The target is the head-to-tail stopper.

Target sequence: MNAVVRKARKKPVDIEFMVWPGGAASATPVINWVLEMGGTARWREADATLPELITIDTLEGTMQASPGDVIIRGVEGEFYPCKPGIFRKTYDILEED

Starting binder sequence: SEASRRRFFAELLKAAEKSLKEHKGDGPVEVLVRGNPLPMTRKQRLILAKQASYAIRYYSGRSLEVLAEAVKLYMKKKFGYKDPDQ

Modelled complex:
Amino acid sequence: MNAVVRKARKKPVDIEFMVWPGGAASATPVINWVLEMGGTARWREADATLPELITIDTLEGTMQASPGDVIIRGVEGEFYPCKPGIFRKTYDILEED
Amino acid sequence: SEASRRRFFAELLKAAEKSLKEHKGDGPVEVLVRGNPLPMTRKQRLILAKQASYAIRYYSGRSLEVLAEAVKLYMKKKFGYKDPDQ
């Protein structure tokens, strides 16, 4: 049987996230959150050629977040960055207290 | 200071790596960091060694400061770490 394109719909699940607006001060709590959840992450200051970044280690390799990106903790506890526009299109922010 | 942050990470890395070599189990083992006896699991030793290694090898200035702040905050919250340089 040859591989074929098939369709599926994701089950609705809640995730956790932080928005990183950019900057050193806001990076500290993001890195701490990742550490508390058992992951590793680091902030790199901008230089002449590259903008500032947060690097997040994943099982598949390293991922990079840019200022304004959303840092998502998925249902398996995995971390990954998401562009804010994509986040708004694909997630509803749950109302809290 | 930058020198204080580099010493912190150097001592953290040395202690975590020695502990990882000497103790292969997953359960918490006492790791002595800057006079603080910290009960670290294998996973905690691995993540702290990784952060310290990157700090020593690749980081300076504000990037090193941010990483030190985040790691020390984690260690304070998780183990009650008391920073001798404060």
């Amino acid at each position: 049987m040859n591989a074929v394109v098939r369709k599926a719909r994701k089950k609705p699940v809640d995730i956790e996230f932080m928005v990183w607006p950019g900057g050193a001060a806001s990076a500290t709590p993001v890195i701490n959150w990742v550490l508390e959840m058992g992951g590793t992450a680091r902030w790199r200051e901008a230089d002449a050629t590259l903008p500032e970044l947060i690097t997040i280690d994943t099982l598949e390799g390293t991922m990079q977040a840019s200022p304004g990106d959303v840092i998502i903790r998925g249902v398996e506890g995995e971390f990954y960055p998401c562009k804010p526009g994509i986040f708004r299109k694909t997630y509803d922010i749950l109302e809290e207290d | 200071s930058e020198a204080s942050r580099r010493r912190f990470f150097a001592e953290l890395l040395k202690a975590a790596e020695k502990s990882l070599k000497e103790h292969k189990g997953d359960g918490p083992v006492e790791v002595l960091v800057r006079g603080n006896p910290l009960p670290m699991t294998r996973k905690q030793r691995l993540i702290l060694a990784k952060q310290a290694s990157y700090a020593i090898r690749y980081y300076s200035g504000r990037s090193l400061e941010v990483l030190a702040e985040a790691v020390k905050l984690y260690m304070k919250k998780k183990f009650g770490y008391k920073d001798p340089d404060q």

All structures and binding outcomes described here come from computer prediction, and none has been measured.

The first variant carries Val71→Pro in the binder's third helix, where the valine only grazes the target's Leu35. Predicted affinity decreases sharply, and the binder can no longer be placed on the target with confidence. Proline lacks the amide hydrogen that a helix needs, so it probably distorts this one. The starting binder remains the working design.

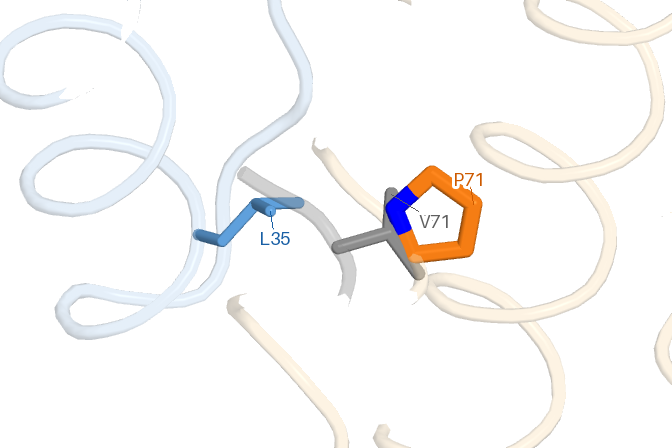
Val71→Pro near the target's Leu35, with the variant laid onto the earlier pose and the old side chain in gray, the new one in orange and the target in blue. Here and below, any dashes link polar atoms that lie close in one sampled model; a bond that most other predictions lack is treated as absent in the text.

Gln51→Leu alters a residue in the second helix that packs against the target's Leu35 and Thr40 and hydrogen bonds to the backbone of its Ala41. This variant ranks lower. Leucine keeps the packing but cannot make the bond, and the binder's Lys43 and Lys50 also lose packing contacts. The target's strand probably needs a polar partner for its exposed backbone.

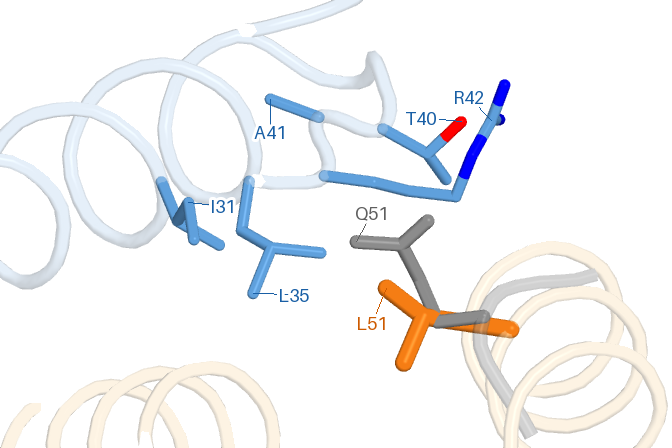
Gln51→Leu with the target's Leu35, Thr40 and Ala41.

In the third helix, Tyr74 lies against the target's Leu35 and Glu36 while its backbone hydrogen bonds to the target's Asn32. With Tyr74→Leu, predicted affinity decreases. Leucine still touches Leu35 and Glu36, but the bond to Asn32 passes to the binder's Ala70, and the binder's Lys43 and Ile47 lose their packing. The smaller side chain may let the binder settle differently.

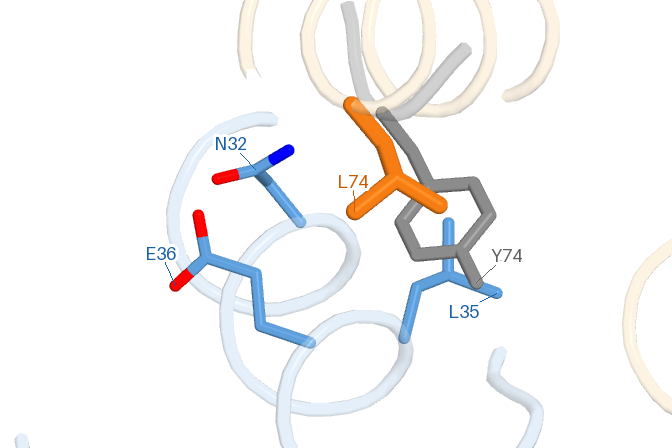
Tyr74→Leu with the target's Asn32, Leu35 and Glu36.

Tyr58→Trp enlarges a second-helix residue that has no steady contact with the target. The ranking is about the same. Tryptophan finds no lasting partner either, which likely explains the small effect, although the binder's Ile47 and Tyr54 lose their packing. The working design keeps tyrosine.

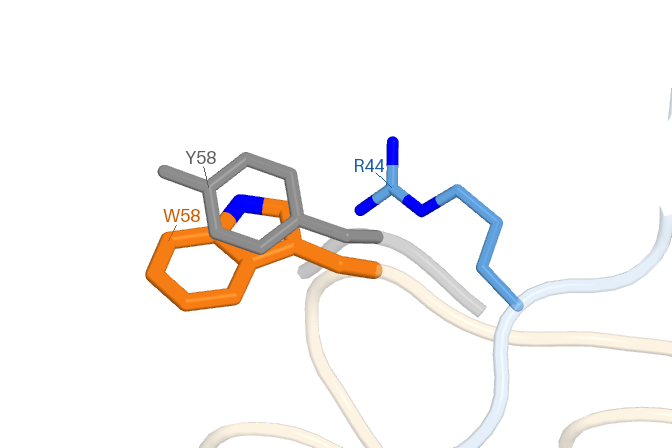
Tyr58→Trp with the target's Arg44.

The swap Ile47→Thr, also in the second helix, replaces a side chain that rests on the target's Thr40. It ranks lower than the working design. Threonine gives up that contact and hydrogen bonds to the backbone of the target's Gly38. A side chain that is both short and polar may cover this patch too poorly for the new bond to compensate.

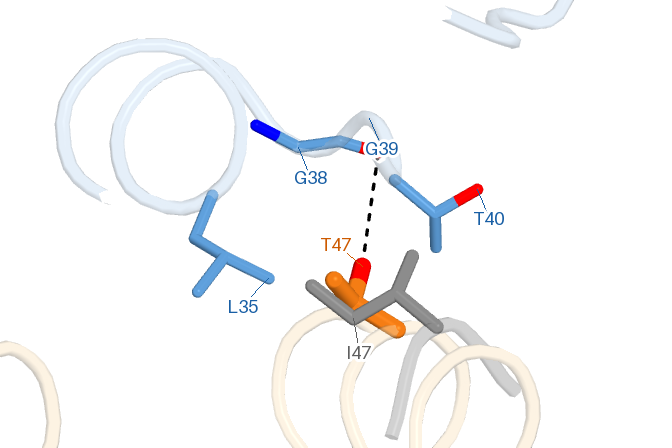
Ile47→Thr with the target's Gly38, Gly39 and Thr40.

Ser63, early in the third helix, touches the target's Trp43 and hydrogen bonds to the backbone of its Glu45. Ser63→Glu increases predicted affinity and is carried into the working design. Glutamate keeps both interactions and also packs along the target's Arg44. Elsewhere in the binder, Ile47 gains contact with the target's Gly39, and Tyr54 leaves the target's Arg42. The longer reach probably helps, perhaps along with a negative charge near Arg44, though no salt bridge is seen.

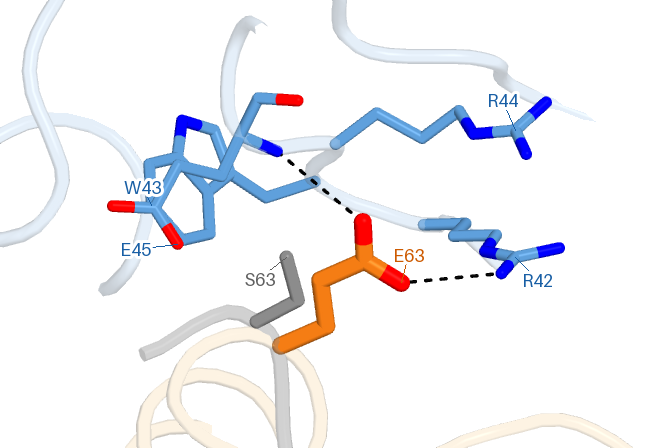
Ser63→Glu with the target's Trp43, Arg44 and Glu45.

Leu73→Val shortens a third-helix side chain that packs against the target's Asn32. The variant ranks lower. Valine still touches Asn32, and the binder's Tyr54 returns to the target's Arg42, so the contacts offer no clear explanation. Valine's shorter reach or its weaker preference for helices could be responsible.

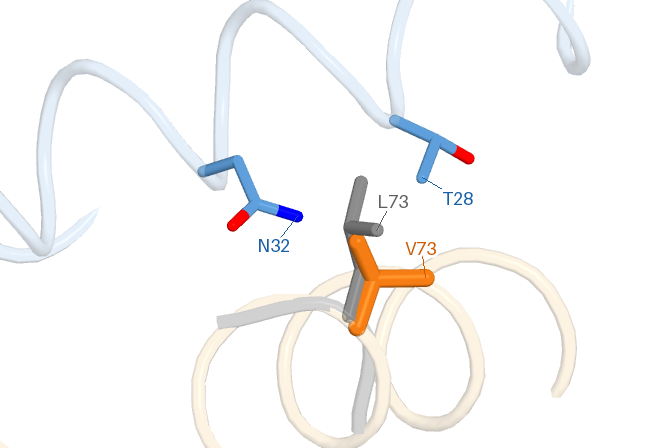
Leu73→Val with the target's Thr28 and Asn32.

In the working design, Ile47 now spans the target's Gly38, Gly39 and Thr40. Trimming it with Ile47→Val leaves predicted affinity essentially unchanged. Valine touches only Gly38, but the binder's Tyr54 packs on and hydrogen bonds to the target's Arg42, and the binder's Tyr59 bonds to the backbone of the target's Trp43. These gains may offset the loss. Isoleucine stays.

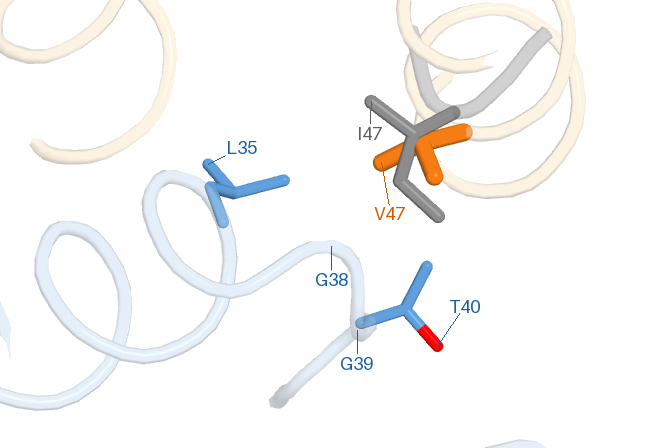
Ile47→Val with the target's Gly38, Gly39 and Thr40.

Glu69→Asn changes a third-helix residue that both packs on and hydrogen bonds to the target's Thr28. The variant ranks level with the working design and is not adopted. Asparagine hardly reaches Thr28, which suggests that the original bond adds little, as is common when water can stand in for a polar partner.

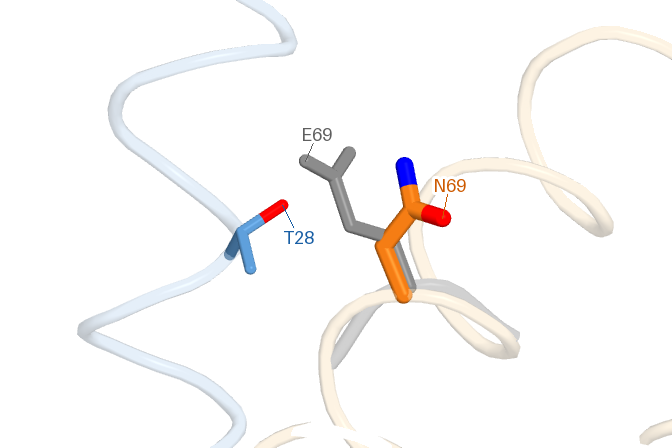
Glu69→Asn with the target's Thr28.

Next door, the binder's Ala70 sits against Thr28 and Ile31 on the target's helix. Ala70→Leu ranks far lower, and the prediction yields no reliable binding arrangement. The two helices probably approach so closely here that a leucine pushes them apart.

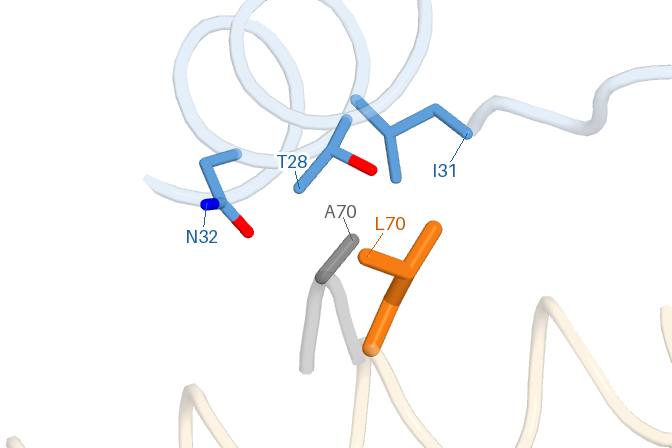
Ala70→Leu with the target's Thr28, Ile31 and Asn32.

Ala70→Trp puts an aromatic side chain in place of the same methyl group facing the target's Thr28 and Ile31. Predicted affinity decreases steeply, again without a trustworthy model of the complex. A broad, rigid ring likely has no more room here than leucine does.

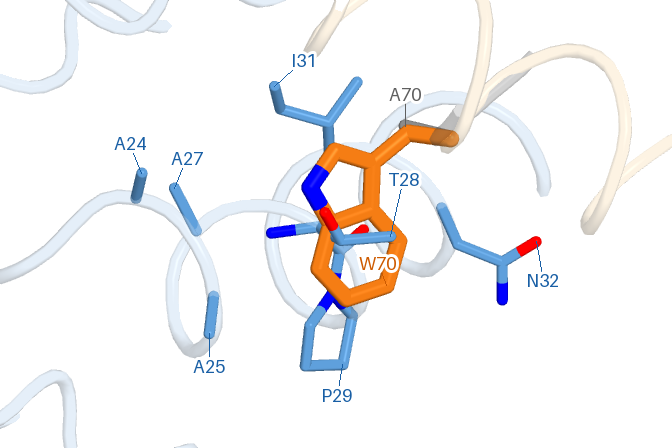
Ala70→Trp, laid onto the earlier pose, with target residues including Ala27, Thr28, Ile31 and Asn32.

Ile47→Lys brings a long, charged side chain to the position covering the target's Gly38, Gly39 and Thr40. The ranking hardly moves, so isoleucine remains. Lysine hydrogen bonds to the Gly38 backbone, as threonine did, but also packs on Thr40. Among other shifts, the binder's Ser60 bonds to the target's Glu45, while the binder's Lys50 stops packing on Thr40. Lysine's hydrocarbon stem may supply the nonpolar surface that threonine lacks.

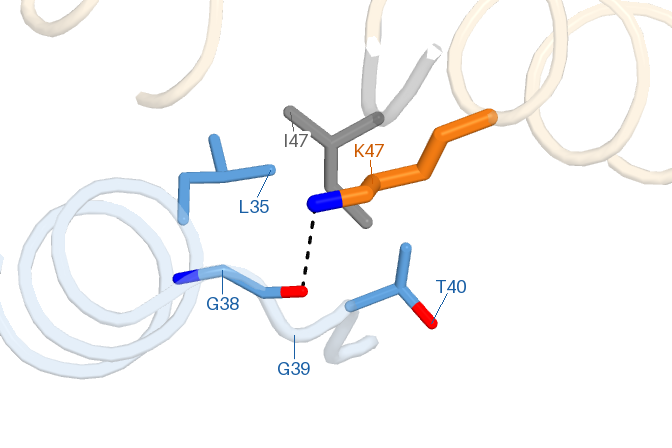
Ile47→Lys with the target's Gly38, Gly39 and Thr40.

Arg62, near the start of the third helix, packs against the target's Trp43 and Glu45. With Arg62→Tyr, the binder ranks lower. Tyrosine keeps Trp43 and trades Glu45 for the target's Ala24. Meanwhile, the binder's Tyr54 packs on and bonds to the target's Arg42, and the binder's Tyr59 bonds to the Trp43 backbone. These gains do not explain the decline, which may reflect the stiff ring or the loss of positive charge near Glu45.

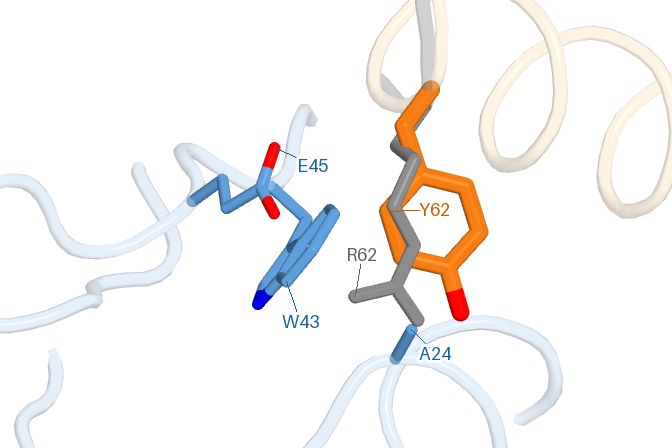
Arg62→Tyr with the target's Ala24, Trp43 and Glu45.

Arg62→Lys replaces the same arginine, again starting from its contacts with the target's Trp43 and Glu45. Predicted affinity increases, and lysine joins Glu63 in the working design. It packs on the target's Ala24 and Trp43, the binder's Tyr54 and Tyr59 make the same gains as in the previous variant, and the binder's Ile47 loses the target's Gly39. Nearly identical contacts thus accompany opposite outcomes. Lysine may suit the site because it keeps the positive charge while being slimmer than arginine or tyrosine.

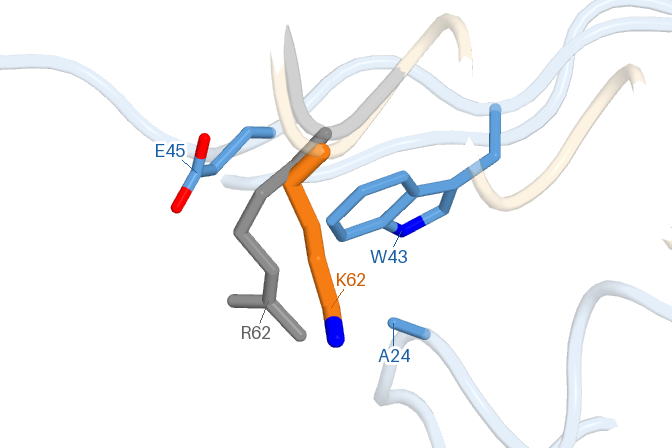
Arg62→Lys with the target's Ala24, Trp43 and Glu45.

The binder's Glu63 lies along the target's Trp43, Arg44 and Glu45, bonding to the Glu45 backbone despite the like charge nearby. Glu63→Asp, which removes one methylene group, ranks much lower. Aspartate retains the bond and the Arg44 contact but no longer packs on Trp43 or Glu45. The binder's Lys62 also leaves the target's Ala24, and the salt bridge from the binder's Lys77 to the target's Glu36 breaks. Aspartate seems to bear the repulsion from Glu45 without the Trp43 packing that both serine and glutamate provide.

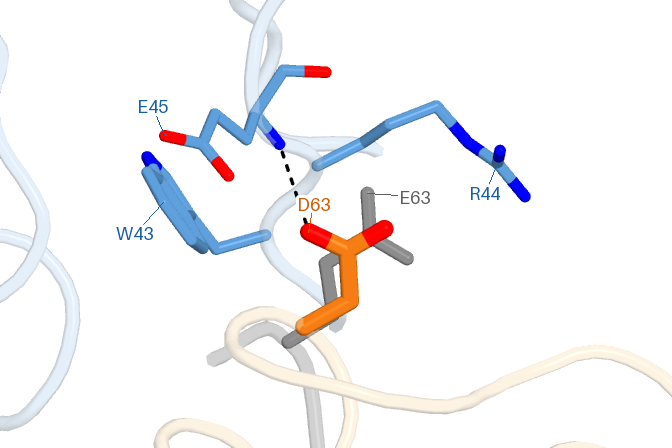
Glu63→Asp with the target's Trp43, Arg44 and Glu45.

Lys43→Met removes the charge from a second-helix residue that touches Gly38 in a target loop. Predicted affinity holds about steady, and lysine is retained. Methionine only brushes Gly38, so this contact at the rim probably contributes little.

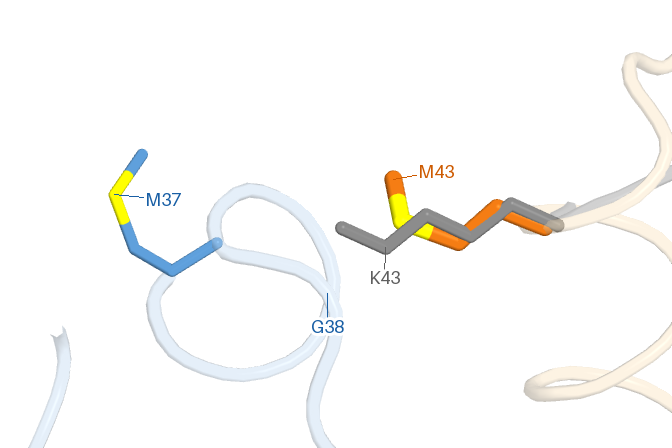
Lys43→Met with the target's Met37 and Gly38.

The binder's Tyr54, in the second helix, now packs against the target's Arg42 and hydrogen bonds to it. Tyr54→Phe ranks higher and enters the working design. The ring stays on Arg42 without the hydrogen bond, and the binder's Lys62 loses contact with the target's Ala24. Lost contacts alone cannot explain a gain. Possibly the ring does the useful work, while the hydroxyl costs more to strip of water than its bond returns.

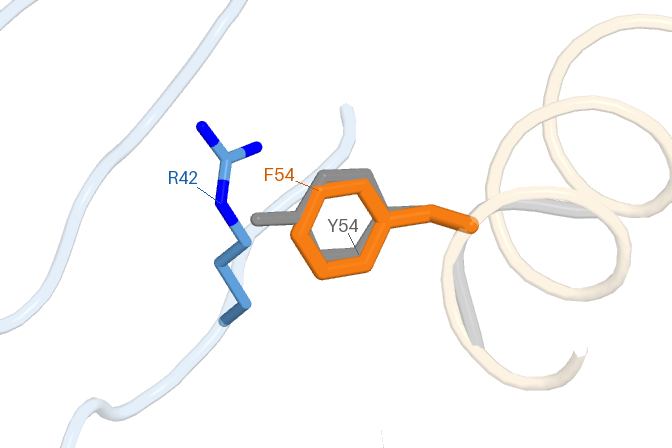
Tyr54→Phe with the target's Arg42.

Ala70→Leu is now tried with Lys62 and Phe54 in place, the alanine still facing the target's Thr28 and Ile31. Once more, predicted affinity decreases greatly and no dependable arrangement emerges. The swaps elsewhere have apparently made no extra room between the helices.

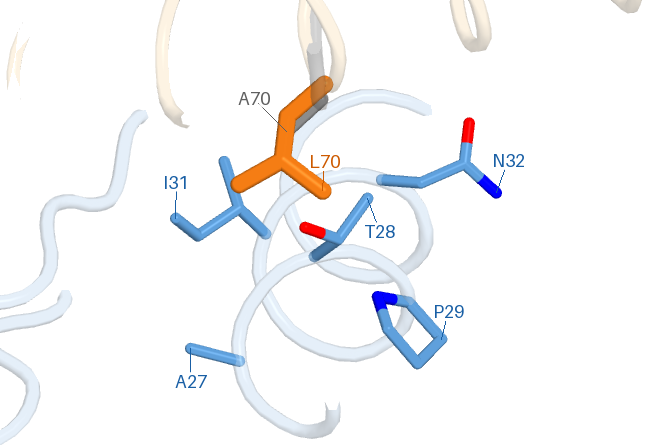
Ala70→Leu, laid onto the earlier pose, with target residues including Thr28, Ile31 and Asn32.

Leu73→Ala cuts the side chain resting on the target's Asn32 down to a methyl group. This variant ranks lower, with alanine scarcely touching Asn32. Since alanine is comfortable in helices, insufficient reach is the simplest explanation that covers both it and valine.

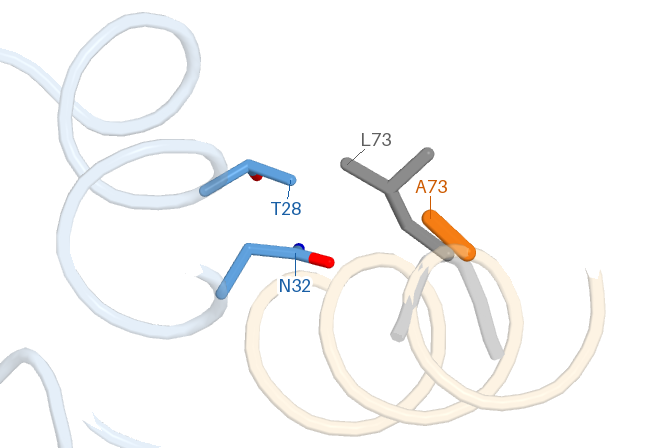
Leu73→Ala with the target's Thr28 and Asn32.

The best design overall combines Ser63→Glu, Arg62→Lys and Tyr54→Phe. It ranks far higher than the starting binder, and its interface is predicted with confidence.

Final binder sequence: SEASRRRFFAELLKAAEKSLKEHKGDGPVEVLVRGNPLPMTRKQRLILAKQASFAIRYYSGKELEVLAEAVKLYMKKKFGYKDPDQ

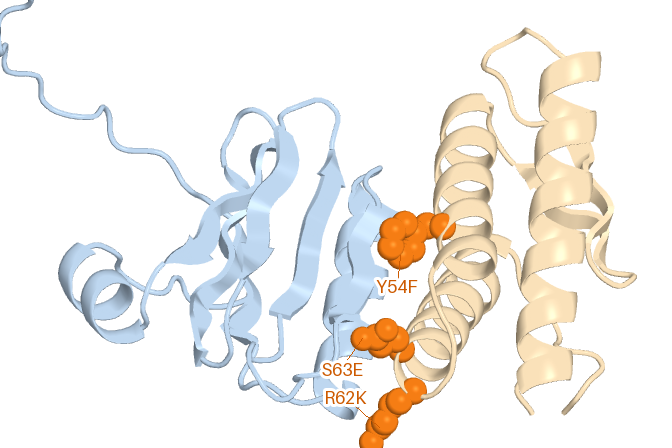
The final complex, with the target in pale blue, the binder in pale orange and the side chains that differ from the start as orange spheres.

The predictions favor a binder that covers both the target's helix, from Ala24 to Glu36, and its strand, from Thr40 to Arg44. Against the helix, they favor a very small side chain at binder position 70, facing Thr28 and Ile31, a leucine at 73 long enough to cover Asn32, and tyrosine over leucine at 74, on Leu35 and Glu36. The binder's Val66 on Ala24 and Trp43, and its Lys77 paired with Glu36, are also part of the final interface, though neither was varied.

Along the target's strand, the preferred binder has glutamine at 51 to bond to the Ala41 backbone and phenylalanine at 54 against Arg42. It has a slim, positive lysine at 62 on Trp43, and a glutamate at 63 that lies along Trp43 and Arg44 and bonds to the Glu45 backbone. Binder positions 43, 58 and 69 tolerate the swaps tried, and 47 accepts valine or lysine in place of isoleucine.

The predictions weigh most heavily against bulk at binder position 70, proline at 71 and aspartate at 63. They also disfavor threonine at 47, leucine at 51, tyrosine at 62 and shorter side chains at 73.